The target is a bacterial two-component system response regulator.

Target sequence: MSSSEDSLRALVVDDSGATRLRIKSILEKCGFGIIWDSMTGIESVAKCKALNPQLIVINVPDMMGIEVIKRMLSRDNTVKMLIIGRPGQESYIGEAILIGAIDYFLEPFKDEDVAEMVWRIFQ

Starting nanobody, numbered sequentially along the chain: EVQLVESGGGLVQPGGSLRLSCAASGGTLSTGRAGWFRQAPGKEREFVAAIDLESGGTAYADSVKGRFTISADNSKNTAYLQMNSLKPEDTAVYYCAKNNPGLNLDWGQGTLVTVSS

Co-folded model of the target and the binder:
């Protein structure tokens, strides 16, 4: 893992506290040293700016979620973005991918599958 | 802004195949991402497939995996959707979309696919 000066930073955005904790645990095992979390909505944009992460793992529950993603990508188009998907969100997932998200995974998910996706992005 | 024109839609029997084309002008299909969406009457538009035009990486909706294939031909500035094993549930207007530097999507006007006996 990197030193404190080179620690990888991630932001997890989801309204489920359980999901946020679970994803944070996965990312710790992937070598992320600083991991913040947020509820969905505009507060996540402020946290993204303050943290300046390399990875964002984010749920897009509605059209506001698309606007949030646009704000994050406009500020830094090099950030890697994974979408947390749930039933009924297929249109938003597709739009997020077309505007710059790298990939998505669906709930229910296996921790190892998410970890593998993260390793593939950061090799 | 890129202009997108879809073609290849039509009436087809269940189990049949169609190939949709999305020709681009006023821009190129060599960078960024292109995709296909569809909208059945009375339903919200839904994601079908996407391709990263630089890496060739693809993503598909679960409902079409194994049956549909997205591709692009940079030399023809055209993206394609090969649709096999068509079902009545695939009946929809199919739209091509392309991301732009402003992080919005450019959309085609759509092409109708009807899967019916």
């Amino acid at each position: 893992m990197s030193s404190s000066e080179d620690s990888l930073r991630a932001l997890v955005v989801d309204d489920s506290g359980a999901t946020r904790l679970r994803i944070k645990s996965i990312l710790e095992k992937c070598g992320f040293g600083i991991i913040w979390d947020s509820m969905t909505g505009i507060e996540s944009v402020a946290k993204c700016k303050a943290l300046n992460p390399q990875l964002i793992v984010i749920n897009v529950p509605d059209m506001m979620g698309i606007e949030v993603i646009k704000r994050m990508l406009s500020r830094d188009n090099t950030v890697k973005m994974l979408i947390i998907g749930r039933p009924g969100q297929e249109s938003y997932i597709g739009e997020a991918i077309l505007i710059g998200a790298i990939d998505y995974f669906l709930e229910p998910f296996k921790d190892e599958d998410v970890a593998e996706m993260v390793w593939r992005i950061f090799q | 802004e890129v202009q997108l024109v879809e073609s290849g839609g039509g009436l087809v029997q269940p189990g049949g195949s169609l190939r949709l084309s999305c020709a681009a002008s006023g821009g190129t299909l060599s960078t960024g991402r292109a995709g296909w969406f569809r909208q059945a009457p009375g339903k919200e538009r839904e994601f079908v497939a996407a391709i990263d035009l630089e890496s060739g990486g693809t993503a598909y909706a679960d409902s079409v995996k194994g049956r549909f294939t997205i591709s692009a031909d940079n030399s023809k500035n055209t993206a394609y959707l090969q649709m096999n094993s068509l079902k009545p549930e695939d009946t929809a207007v199919y739209y091509c979309a392309k991301n732009n530097p402003g992080l919005n999507l450019d959309w085609g006007q759509g092409t109708l696919v009807t899967v019916s006996s």

Every structure we look at is a computer model, and every binding outcome is a prediction drawn from those models rather than a measurement.

We begin with Gly35Ser, and its predicted effect on binding is strongly unfavorable. In our starting binder, Gly35 sits in CDR1 and only grazes the target's Leu98. With serine there, the model cannot settle on a convincing complex. Glycine has no side chain, so we might infer that even a small addition crowds this spot. We keep the starting design as the running best.

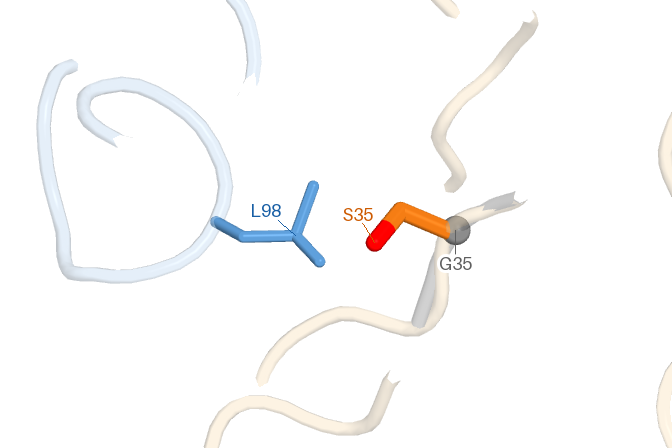
Gly35Ser near target Leu98, laid onto the earlier pose, with the old side chain gray, the new one orange and target residues blue, as in all the close-ups. Throughout, dashed lines are the polar contacts of just the one model drawn; some don't hold up in repeat predictions, and the text doesn't count them.

Asn104Glu, compared with the running best, is predicted to enhance affinity. This CDR3 asparagine makes a hydrogen bond to Lys70, on a target helix. Glutamate keeps the same partner but brings a negative charge, turning the contact into a salt bridge. That charge pairing is the likely source of the gain, and we carry Glu104 forward.

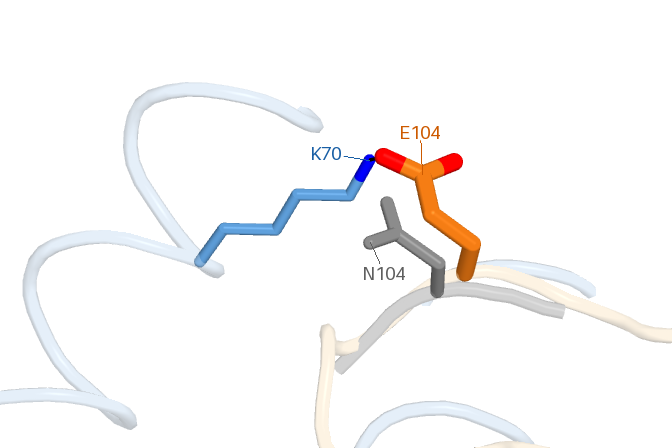
Asn104Glu with target Lys70.

Next door in the binder, Leu103Tyr produces about the same modelled binding. Leucine rests against the target's Lys70. Tyrosine does too, while adding a hydrogen bond to that residue involving the backbone, and reaching target Ser74. Notice that the extra contacts bring no clear benefit. The position seems to tolerate a larger side chain, but we stay with leucine.

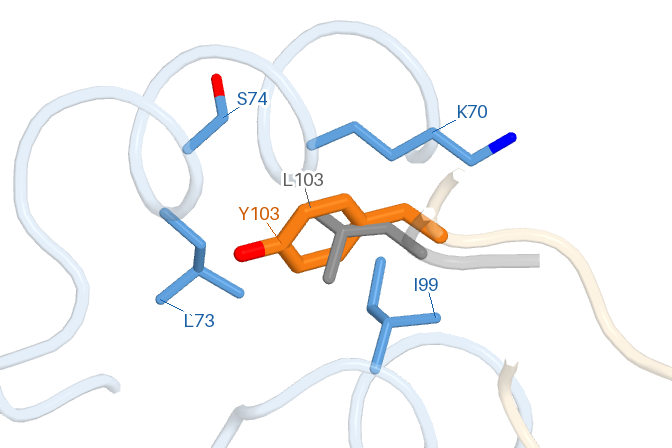
Leu103Tyr with target Lys70, Leu73, Ser74 and Ile99.

Now a double mutant, Ala59His with Leu103Gln, which is predicted to underperform the running best. In CDR2, Ala59 only brushes the target's Ile97, Ile102 and Asp103, whereas histidine packs against Ile97 and Tyr104. Meanwhile the glutamine in CDR3 gives up leucine's contact with target Lys70 and finds no steady replacement.

Elsewhere, the binder's Asn99 gains packing on target Leu98 and Ile99, but framework Phe47 loses target Ile97, and framework Asp62 loses its backbone hydrogen bond to target Tyr104. We cannot divide the blame between the two mutations, and we keep neither.

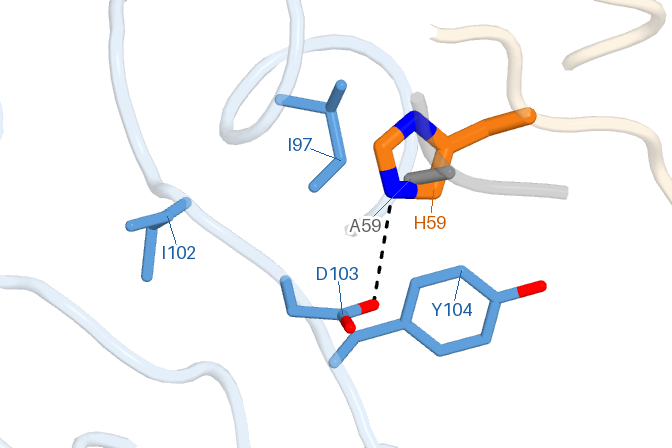
Ala59His with target Ile97, Ile102, Asp103 and Tyr104.

The Asn99Tyr mutant's predicted grip on the target is looser than before. Asn99, in CDR3, hydrogen-bonds to the backbone of target Leu98. Tyrosine trades that bond for packing against the target's Lys70, Leu98 and Ile99. The binder also loses both the Glu104 salt bridge and the Leu103 packing at Lys70, along with the backbone hydrogen bond from its Tyr60 to target Tyr104. The ring appears to cost a specific bond and disturb its neighbors, so asparagine stays.

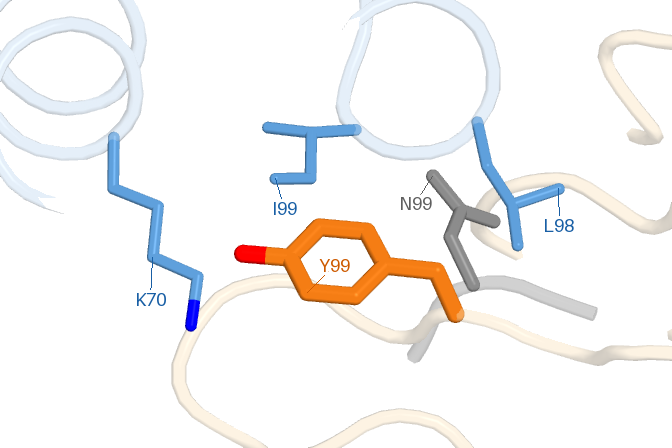
Asn99Tyr with target Lys70, Leu98 and Ile99.

Back in CDR1, Arg33Pro is predicted to be highly unfavorable for binding. Look at what this arginine does: it hydrogen-bonds to the backbone of the target's Ile97, Gly100 and Ala101, where a helix gives way to a loop, and it lies against Leu98 and Gly100. Helix ends like this typically expose carbonyl oxygens, which suit arginine's positive, hydrogen-donating tip. Proline offers nothing comparable and restricts the binder's backbone too. No reliable pose emerges, and we keep arginine.

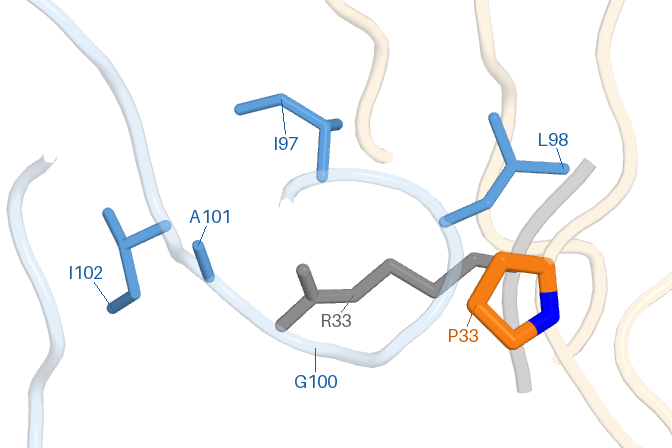
Arg33Pro with target Ile97, Leu98, Gly100, Ala101 and Ile102.

Set against the running best, Asn99Leu is expected to reduce affinity. Leucine packs against the target's Ile99, but its side chain cannot make asparagine's hydrogen bond to the backbone of target Leu98. Tyrosine lost that same bond, which suggests that this position needs the polar contact more than added hydrophobic surface. Asn99 remains.

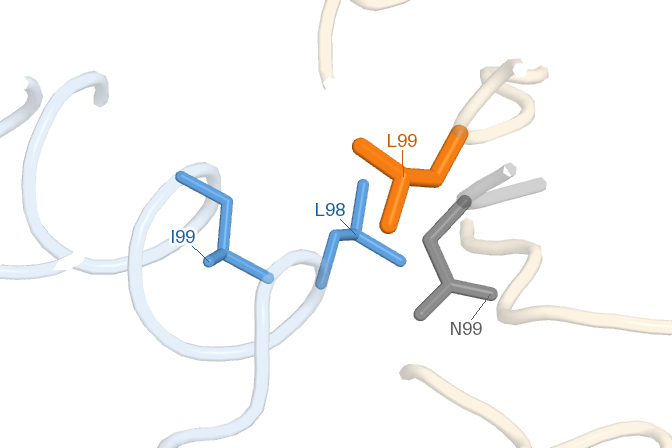
Asn99Leu with target Leu98 and Ile99.

Arg33Leu in the binder produces far looser predicted binding, and the model finds no dependable placement on the target. Leucine is much easier on a backbone than proline, but it is equally unable to supply arginine's hydrogen bonds to target Ile97, Gly100 and Ala101. That points to the missing arginine side chain as the shared problem, and the running best stands.

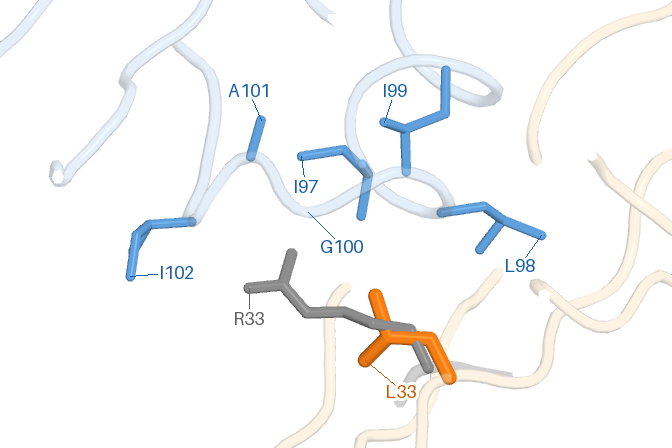
Arg33Leu with target Ile97, Leu98, Ile99, Gly100, Ala101 and Ile102.

Two CDR2 mutations together, Asp52Arg and Ala59Val, outperform the running best in the prediction. Asp52 has no lasting contact with the target, while the longer arginine reaches the backbone of Ile102, in the target's loop, and forms a hydrogen bond. Valine turns alanine's glancing contacts into packing against target Ile97 and Tyr104, although the binder's Phe47 loses its own contact with Ile97.

Both new interactions make chemical sense, but this mutant cannot tell us how much each contributes. We carry both forward, alongside Glu104.

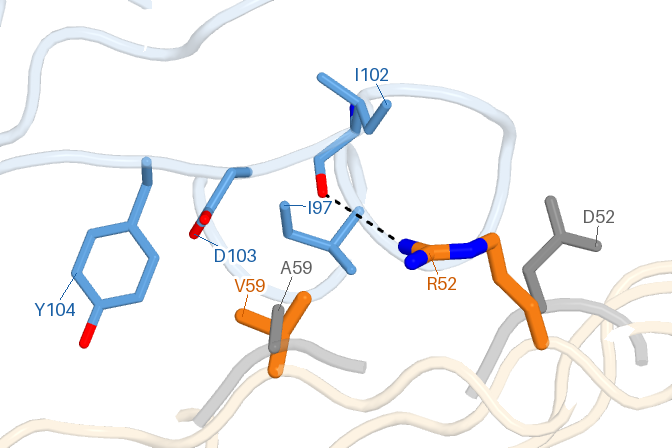
Asp52Arg and Ala59Val with target Ile97, Ile102, Asp103 and Tyr104.

On this new background we see Arg33Leu again, and its predicted grip is far looser than that of the running best. This time the binder adopts a different pose, with leucine lying against the target's Tyr104, and arginine's bonds to the helix end and loop are gone. The CDR2 mutations apparently cannot make up for that anchor, so Arg33 stays.

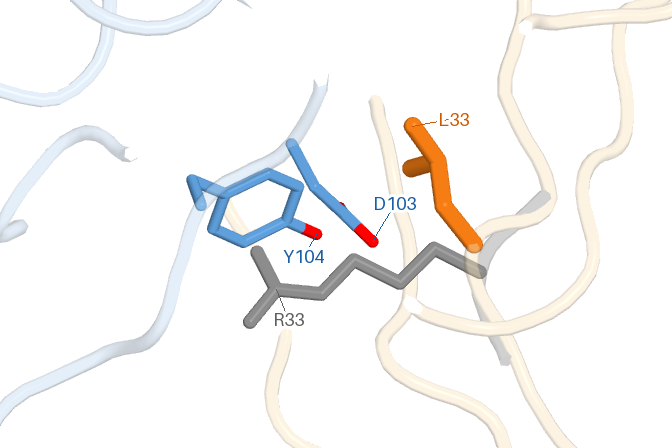
Arg33Leu with target Asp103 and Tyr104, the old binder laid onto the new pose.

One residue along in CDR1, Ala34Met comes out roughly neutral for predicted binding. Alanine makes only marginal contact with target Leu98, and the same is true of methionine. The longer side chain presumably lies away from the interface, and we keep alanine.

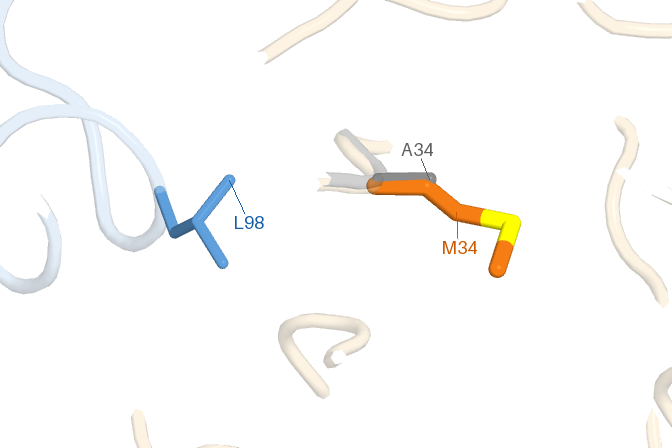
Ala34Met with target Leu98.

Gly35Ser, now compared with the updated running best, is predicted to reduce affinity sharply. Glycine's light touch on target Leu98 disappears, serine finds no stable partner, and the pose shifts. The binder also loses the hydrogen bond from Asn99 to Leu98 and the salt bridge from Glu104 to target Lys70. So a residue with hardly any contact can still matter, perhaps by leaving room for the two proteins to sit closely together. We retain glycine.

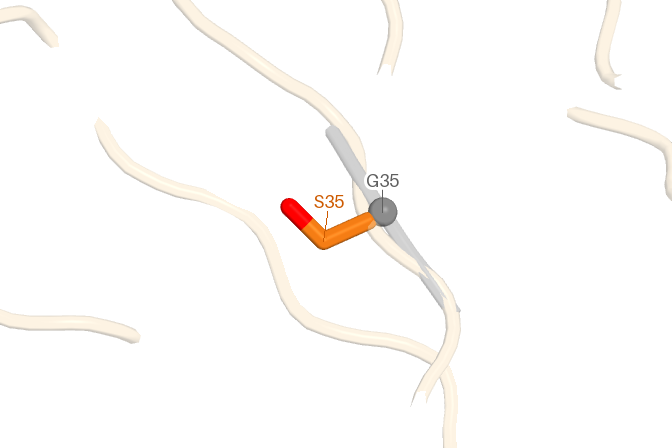
Gly35Ser, with the old binder laid onto the new pose and no target residue close enough to draw.

In CDR3, Leu105Tyr produces much looser binding in the model. Leucine packs against Glu95 and Leu98 on the target helix. Tyrosine keeps both contacts, adds target Ile99 and hydrogen-bonds to the backbone of Glu95, which sounds attractive. But the binder's neighboring Glu104 loses its salt bridge with target Lys70. Accommodating the ring may displace the loop, though the contacts alone don't fully explain so large a drop. Leucine stays.

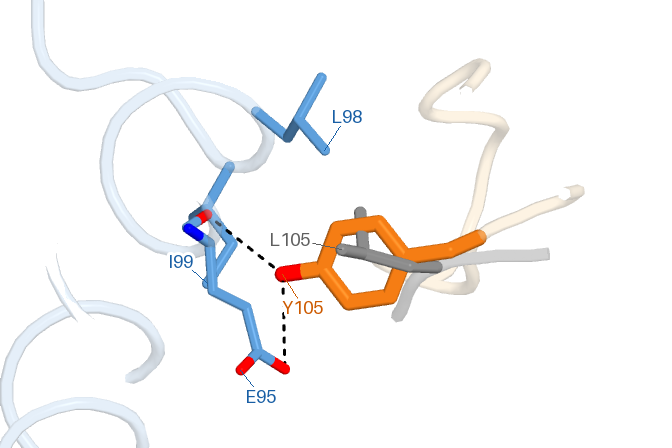
Leu105Tyr with target Glu95, Leu98 and Ile99.

Arg33Lys combined with Val59Ala falls far behind the running best in predicted binding. Lysine preserves the positive charge, the hydrogen bonds to the backbone of target Ile97 and Ala101, and the packing on Leu98, but loses both the bond and the packing at Gly100. Its single amino group probably cannot span as many acceptors as arginine's broad tip.

At the same time, alanine gives up valine's packing on target Ile97 and Tyr104, and merely skims Asp103. Either loss could matter, so we cannot pin the result on one, and we take neither mutation.

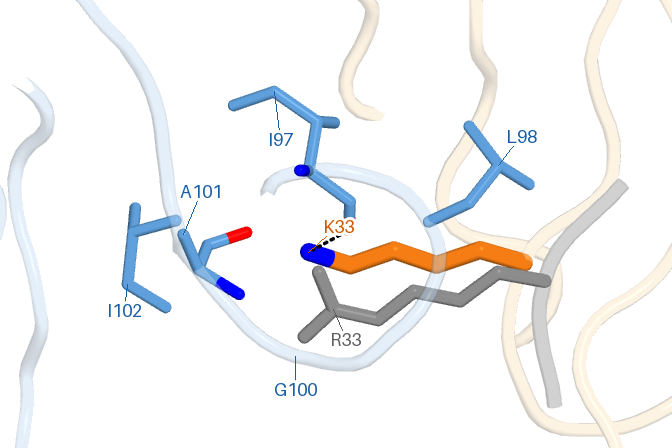
Arg33Lys with target Ile97, Leu98, Gly100, Ala101 and Ile102.

With Arg52Ser and Val59Phe together, the modelled grip is much looser than before. The short serine loses arginine's hydrogen bond to the backbone of target Ile102. Phenylalanine still meets target Ile97 but packs against Asp103 in place of Tyr104, and the binder's Asp62 loses its backbone hydrogen bond to Tyr104.

That bond also vanished in the mutant carrying His59, hinting that rings fit poorly here, although each came with a second mutation. The running best is unchanged.

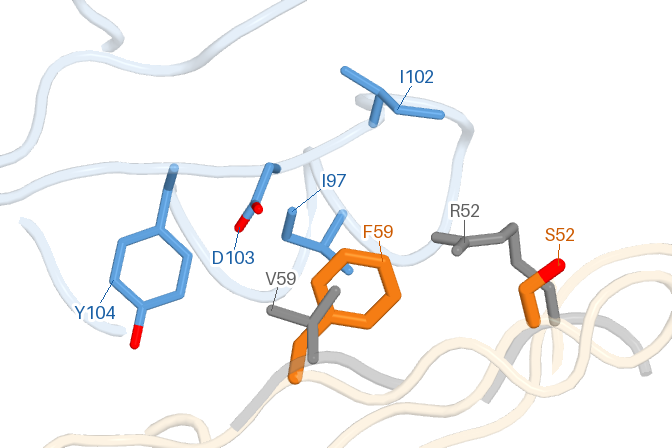
Arg52Ser and Val59Phe with target Ile97, Ile102, Asp103 and Tyr104.

Arg52Thr on its own is predicted to be unfavorable for binding. Threonine, like serine and the original aspartate, makes no steady contact with the target, so the hydrogen bond to the backbone of Ile102 is lost. Because Val59 stays in place, we can now say that arginine contributes in its own right, probably through its reach. We keep it.

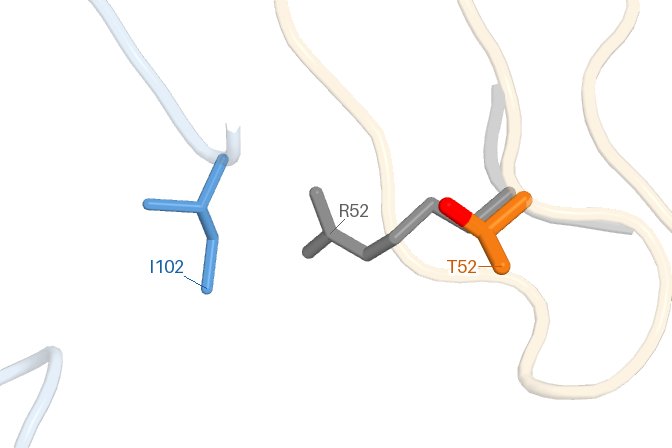
Arg52Thr with target Ile102.

That leaves us with an overall best design carrying Asp52Arg, Ala59Val and Asn104Glu. It is predicted to bind far better than the starting nanobody, and its interface is modelled with confidence.

Final sequence: EVQLVESGGGLVQPGGSLRLSCAASGGTLSTGRAGWFRQAPGKEREFVAAIRLESGGTVYADSVKGRFTISADNSKNTAYLQMNSLKPEDTAVYYCAKNNPGLELDWGQGTLVTVSS

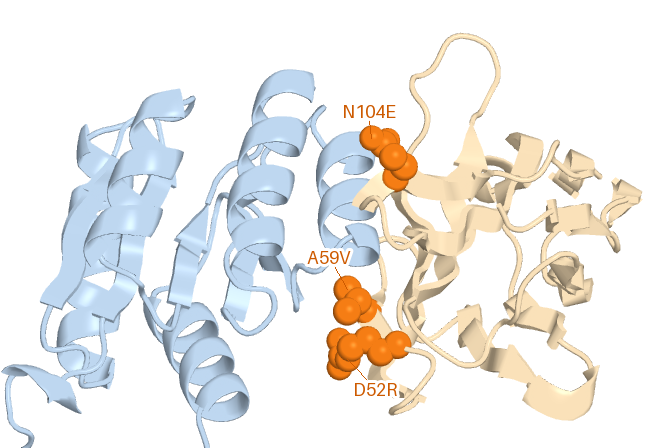
The whole final complex, with the target pale blue, the binder pale orange and the side chains that differ from the start as orange spheres.

So what does this target want from a binder? Above all, the predictions favor hydrogen bonds to its exposed backbone from Ile97 to Ile102. The binder supplies these with arginine at 33, another arginine at 52 and a compact asparagine at 99. They also favor a negative charge at binder position 104 to pair with target Lys70, even with the target's like-charged Glu67 nearby.

Around those bonds, the models favor moderately sized hydrophobic side chains: Leu105 against target Glu95 and Leu98, and Val59, never tested alone, against target Ile97 and Tyr104. Binder position 103 accepts leucine or tyrosine against target Lys70. The framework completes the interface, with Phe37 and Phe47 on the target helix around Gly94, and Tyr60 and Asp62 making backbone hydrogen bonds to target Tyr104.

In the binder, the predictions argue against replacing Arg33, shortening Arg52, giving up Gly35, trading Asn99 for bulkier packing, or putting tyrosine at 105 and possibly any ring at 59. They favor added contacts only where the existing hydrogen bonds and salt bridge survive.